Researcher: The target is a YopX family protein from Brevibacillus: MREIKFRAWDKEDKYMLDWEMIKIDVEYSLNQLLEMNRFDIMQFTGLYDMYANEVYESDVVKGHYWNAKGRNRIIGVVQYRGNQIVIAGVKQYQGIFVPLDPLCKVIGNIHENPDLLGV

The starting nanobody, numbered sequentially along its chain, is: QVQLQESGGGLVQPGGSLRLSCTASESISSLPVIGWYRQISGKERELVARIFTDDDETDYSDSVKGRFTITRDNTKNTVYLQMNSLKRGDTAVYYCNAFRFIDGRLRQIWGQGTQVTVSS

Predicted structure:
Amino acid sequence: MREIKFRAWDKEDKYMLDWEMIKIDVEYSLNQLLEMNRFDIMQFTGLYDMYANEVYESDVVKGHYWNAKGRNRIIGVVQYRGNQIVIAGVKQYQGIFVPLDPLCKVIGNIHENPDLLGV
Amino acid sequence: QVQLQESGGGLVQPGGSLRLSCTASESISSLPVIGWYRQISGKERELVARIFTDDDETDYSDSVKGRFTITRDNTKNTVYLQMNSLKRGDTAVYYCNAFRFIDGRLRQIWGQGTQVTVSS
Repeated sequence: MREIKFRAWDKEDKYMLDWEMIKIDVEYSLNQLLEMNRFDIMQFTGLYDMYANEVYESDVVKGHYWNAKGRNRIIGVVQYRGNQIVIAGVKQYQGIFVPLDPLCKVIGNIHENPDLLGV
Repeated sequence: QVQLQESGGGLVQPGGSLRLSCTASESISSLPVIGWYRQISGKERELVARIFTDDDETDYSDSVKGRFTITRDNTKNTVYLQMNSLKRGDTAVYYCNAFRFIDGRLRQIWGQGTQVTVSS
């Protein structure tokens, strides 16, 4: 069952507004947040990690994929590529894109945990 | 279709132990991952423990690490959850969960659940 919701990274105050905070915000509507340069808006993917945490765009995850070599691990950023929600590998996994697996674990996001990107 | 059957739930005092069993209707070696989730009343299901069947890699939630141990017995098609040092907060319905490849995609399989109650 897909739910449409967002979170917003406040680039000025350096904190994440979750969906509950966005819904009750008396200063800004979602439409205003989407139009402001101050916020990076990330959509809920409709998918959950191994702990039933909601997976958002720009989350950093530890994931898995299976190929002829067997089970492989990947760390990467959750993003759209075409019609799919994928893990875009970082660091030693750079250049690997695999579908987001339901066995993944959210370990952070690109805004709160930039160290996970290796830059 | 793969069927998962849990057993071993019940009432236990704080500090006590229980062992849950999950028996699969086919070889558990054919399931890439099998494990346990729980649902505490009023909350969503959360992972407790899982084991990957290719190399026995395990994952535990932080709330159970050091107290719970997942193991498997391929000859009995059974996965066990040994729960030690139980706390009142471990009261939940415990579900066996596995994933299976169907047409190249991972699909979840759930058991019916077994109640664990930690109470004096």

Modeller: All structures and binding changes here are computed predictions, not measurements.

Researcher: Would F52->T make the binder better?

Modeller: Probably not; it looks far worse. In CDR2, F52 rests against target H64 and R71. Threonine is probably too small to replace that ring, and no reliable pose emerges.

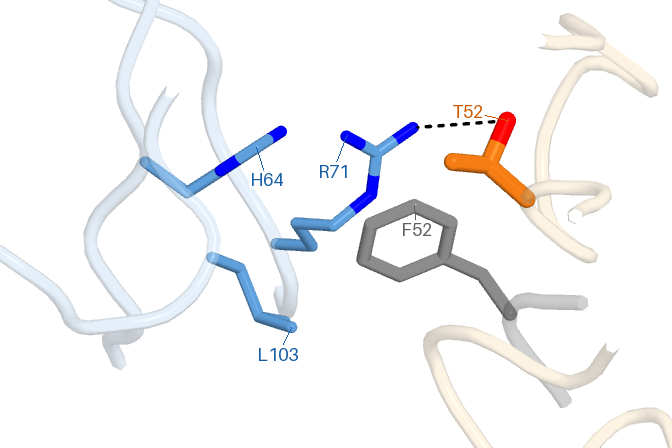
Binder F52->T, with the old side chain gray, the new one orange and target H64, R71 and L103 blue. Each close-up shows one of several predicted models, with close polar atoms joined by dashes; the description keeps to bonds found in a majority of the models.

Researcher: What would you anticipate from D54->N?

Modeller: A large predicted decline. D54, also in CDR2, forms a salt bridge with target R71. Asparagine keeps the size but is neutral, and the binder's placement becomes uncertain, suggesting that the charge matters.

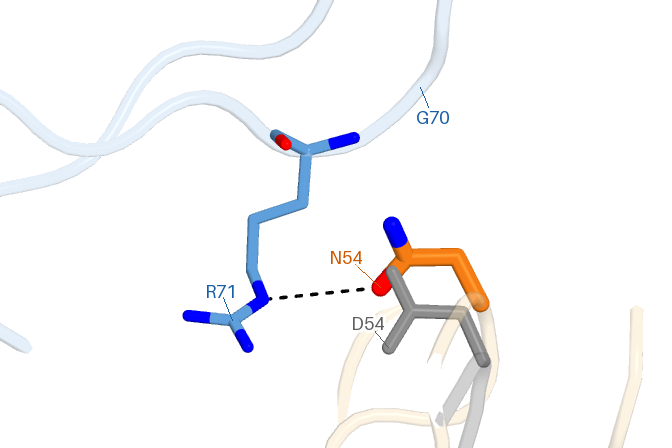
D54->N beside target G70 and R71.

Researcher: Tell me whether D54->Y gains or loses affinity.

Modeller: It loses much of its predicted affinity and has no dependable pose. Tyrosine can stack against arginine, but apparently that is no substitute for the salt bridge to target R71.

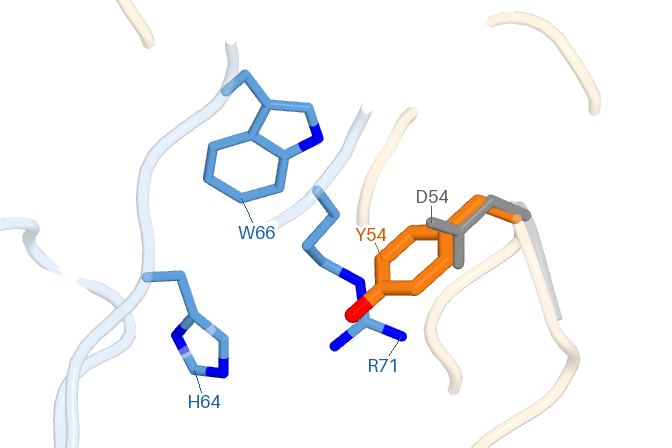
D54->Y laid onto the reference pose, with target H64, W66 and R71.

Researcher: Would D54->N together with F99->H help?

Modeller: Probably not; this candidate looks far worse, its pose unresolved. F99 in CDR3 lies against target P102 and L103, and histidine is more polar. But D54->N is already damaging alone, so I cannot separate the histidine's effect.

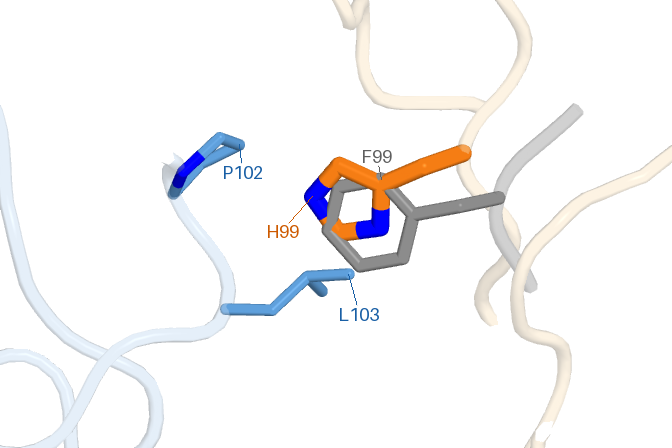
F99->H beside target P102 and L103.

Researcher: What do you expect from F101->Y?

Modeller: A decline in predicted binding. F101 in CDR3 leans on target W66. The added hydroxyl may be awkward to accommodate, though the new geometry is too uncertain to tell.

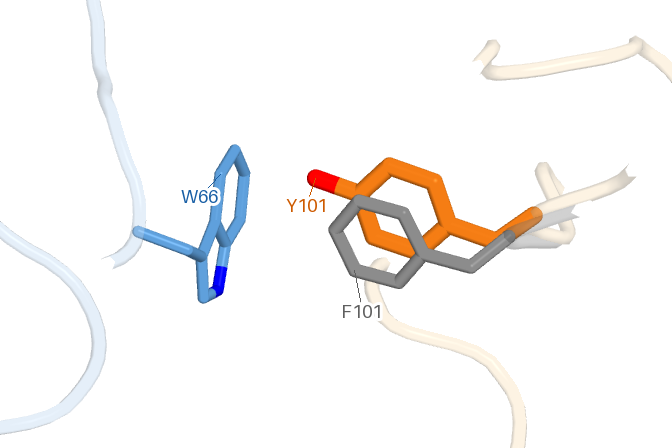
F101->Y beside target W66.

Researcher: Does Q108->E gain or lose affinity?

Modeller: It gains predicted affinity and replaces the starting design as the reference. Neither side chain at this CDR3 position touches the target consistently, and binder L47 loses its contact with target M50. Extra negative charge might suit the site's arginines, but the contacts don't explain the gain.

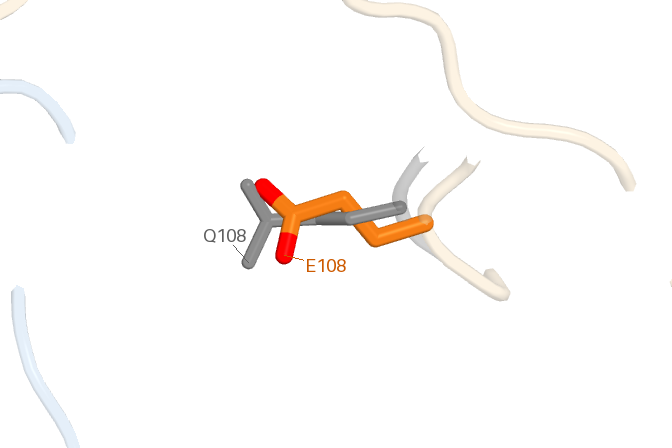
Q108->E, with no target residue near enough to draw.

Researcher: Would F99->Q with F101->R improve on that?

Modeller: Probably not; it looks far worse and cannot be placed reliably. In the reference, F99 covers target P102 and L103, while F101 meets target W66. Flexible polar side chains probably suit that hydrophobic surface poorly, though either replacement could be responsible.

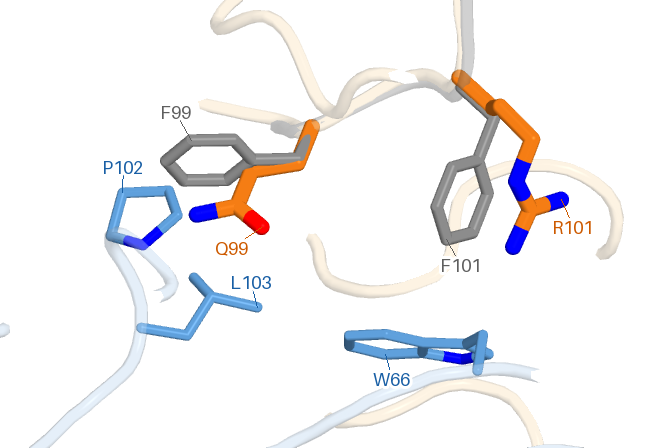
F99->Q and F101->R overlaid on the reference pose, with target W66, P102 and L103.

Researcher: What would happen with D54->F and D55->Q?

Modeller: A steep predicted decline. Binder D54 lies against target R71 and pairs with its charge, while D55 bridges to both R71 and R73. With both acids gone there is no convincing pose, plausibly because those arginines lose their partners.

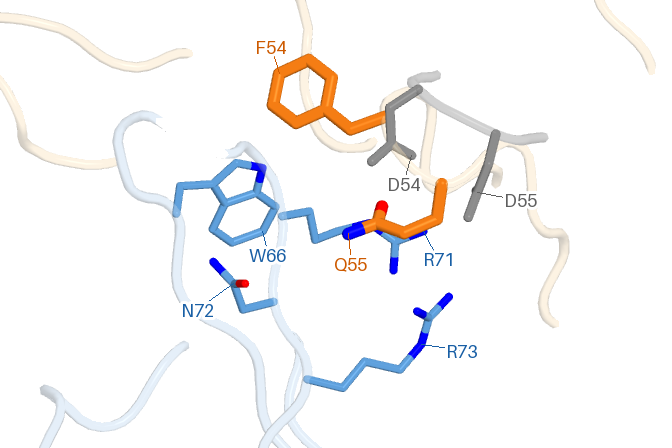
D54->F and D55->Q laid onto the reference pose, with target W66, R71, N72 and R73.

Researcher: Tell me whether affinity rises or falls with F52->H.

Modeller: It is predicted to fall sharply, leaving the pose unclear. Histidine retains a ring, but a smaller, more polar one, which may fit less well against target H64 and R71.

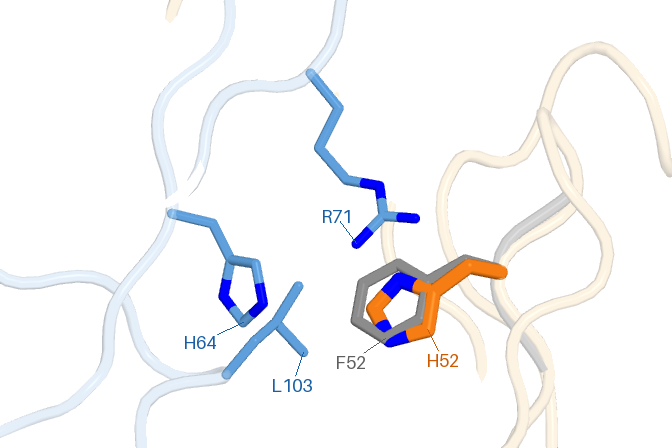
F52->H overlaid on the reference pose, with target H64, R71 and L103.

Researcher: Would D103->N plus R105->Q make the binder better?

Modeller: Probably, yes; the predictions favor this candidate, which becomes the reference and keeps E108. Neither CDR3 position holds a lasting target contact, before or after. Two opposite charges become neutral amides, leaving net charge unchanged. The contacts offer no explanation, and neither replacement can take sole credit.

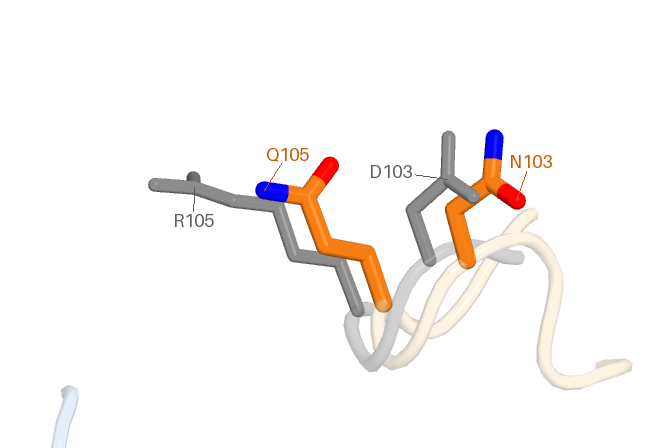
Binder D103->N and R105->Q, with no target residue close enough to show.

Researcher: What outcome would you anticipate for D54->Y with D59->V?

Modeller: Much weaker predicted binding, without a trustworthy pose. The salt bridge from D54 to target R71 is removed again. D59 in CDR2 touches target M50, which valine might suit, but any benefit fails to offset a replacement that is harmful alone.

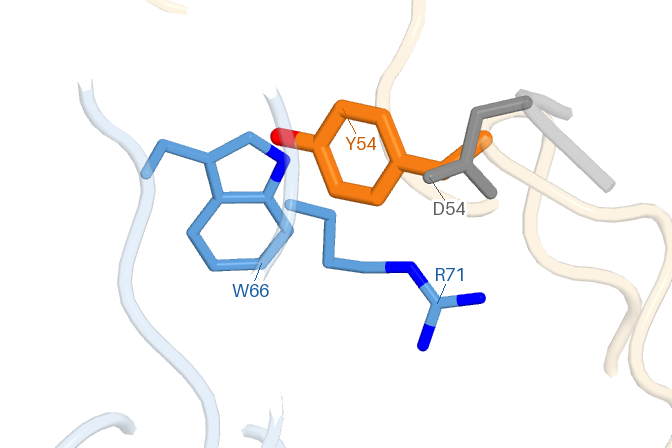
D54->Y laid onto the reference pose, with target W66 and R71.

Researcher: Does the V33->S variant gain or lose affinity?

Modeller: It gains predicted affinity, so S33 joins the reference. This CDR1 residue still touches target L103, and binder F52 now reaches that leucine too. Meanwhile, binder R50 loses its hydrogen bond to the leucine's backbone, and binder L106 loses its contact with the leucine. The smaller serine may let the surfaces settle together differently.

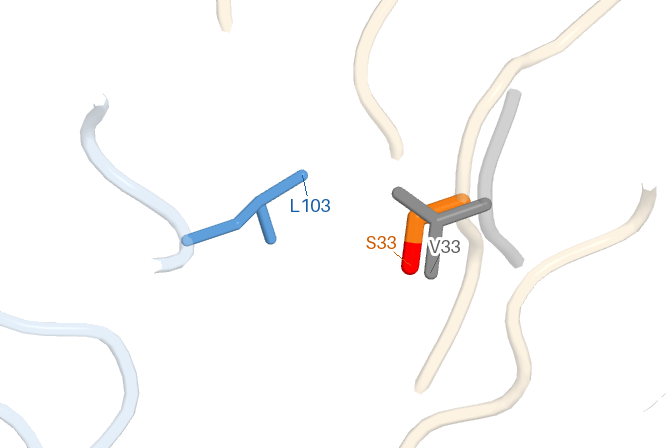
V33->S beside target L103.

Researcher: Would F99->P be an improvement?

Modeller: Probably not; it looks far worse, with no clear placement. Proline removes the ring covering target P102 and L103 and also constrains the backbone; either could disturb CDR3's fit.

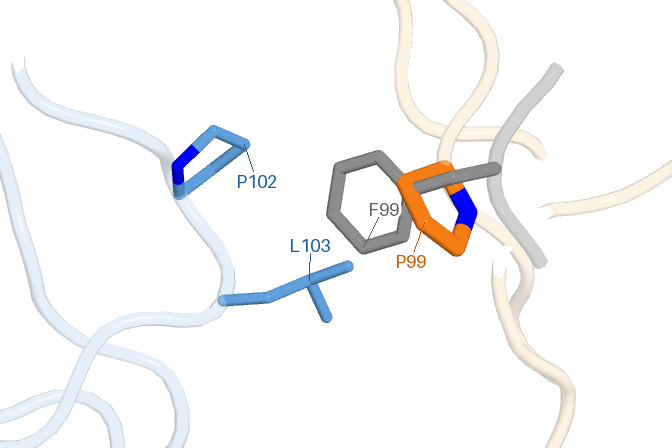
F99->P overlaid on the reference pose, with target P102 and L103.

Researcher: What would you expect of L106->F?

Modeller: A large drop in predicted binding. L106 in CDR3 nestles against target W66 and P102. Phenylalanine is also hydrophobic, but its larger, flat ring may crowd them, although the uncertain pose cannot confirm that.

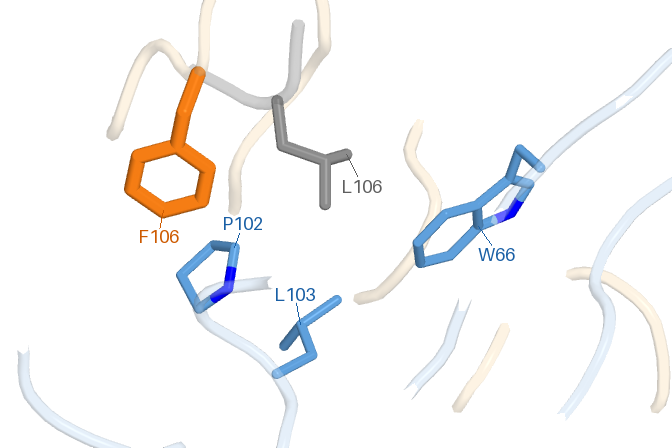
L106->F laid onto the reference pose, with target W66, P102 and L103.

Researcher: Tell me whether E57->W gains or loses affinity.

Modeller: It is predicted to lose a great deal. E57 in CDR2 forms salt bridges with target R71 and R73, whereas tryptophan only grazes them. A backbone hydrogen bond from binder Y60 to target Y51 also disappears. Again, bulk seems a poor substitute for charge.

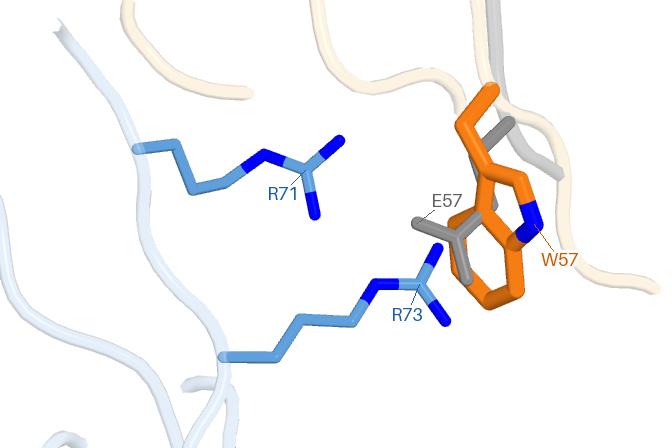
E57->W beside target R71 and R73.

Researcher: Would F101->Y make the current reference better?

Modeller: Probably not; here it looks far worse. Tyrosine keeps the contact with target W66 and adds a hydrogen bond to its backbone, but the binder shifts. Accommodating the hydroxyl may cost more than the bond returns, which would also fit the earlier decline.

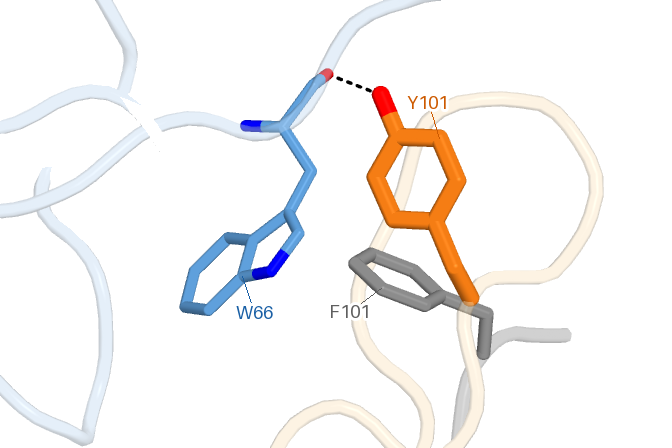
F101->Y next to target W66.

Researcher: What do you anticipate for F52->Y?

Modeller: A predicted decline. Tyrosine still meets target H64 and R71, but no longer L103. Binder S33 also loses that leucine, while binder Y37 loses its hydrogen bond to the backbone of target M50, and binder R50 stops touching that methionine. One hydroxyl seems to loosen several neighboring contacts.

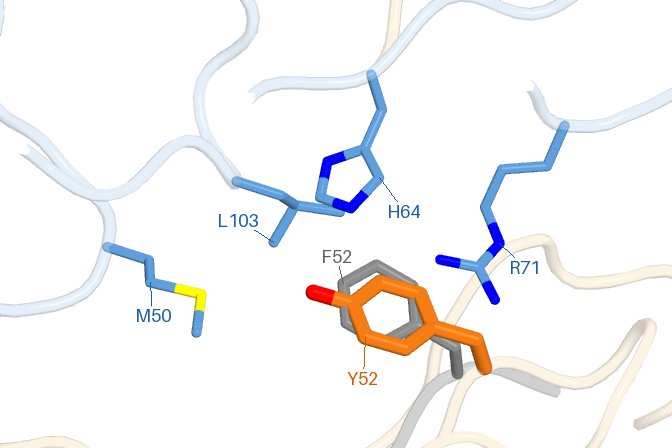
F52->Y with target M50, H64, R71 and L103.

Researcher: Which design is best overall?

Modeller: The one carrying V33->S, D103->N, R105->Q and Q108->E. It is predicted to bind far better than the start, with moderate confidence in its modelled interface. Its sequence is: QVQLQESGGGLVQPGGSLRLSCTASESISSLPSIGWYRQISGKERELVARIFTDDDETDYSDSVKGRFTITRDNTKNTVYLQMNSLKRGDTAVYYCNAFRFINGQLREIWGQGTQVTVSS

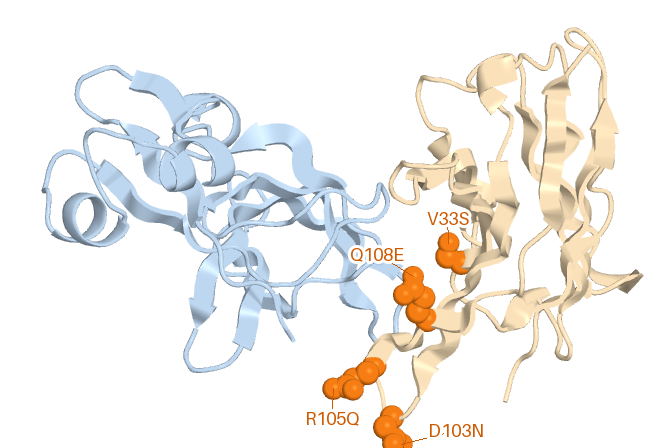
The whole final complex, with the target pale blue, the binder pale orange and side chains differing from the start as orange spheres.

Researcher: What does this target want from a binder?

Modeller: The predictions favor acidic side chains at binder positions 54, 55 and 57, facing target R71 and R73, though only 54 and 57 are tested alone. They also favor a closely fitted hydrophobic surface: binder F52 against target H64, R71 and L103, and binder F99, F101 and L106 across target W66, P102 and L103. Binder P32 also meets target W66, and Y37, L47, R50, D59 and Y60 hold the target's M50 and Y51, but their individual preferences remain unknown.

The predicted gains come from a small serine at 33 and from CDR3 replacements outside the steady contacts. The predictions argue against removing the arginines' acidic partners, putting smaller or more polar residues at 52, proline at 99 or phenylalanine at 106, and adding even a hydroxyl to F52 or F101.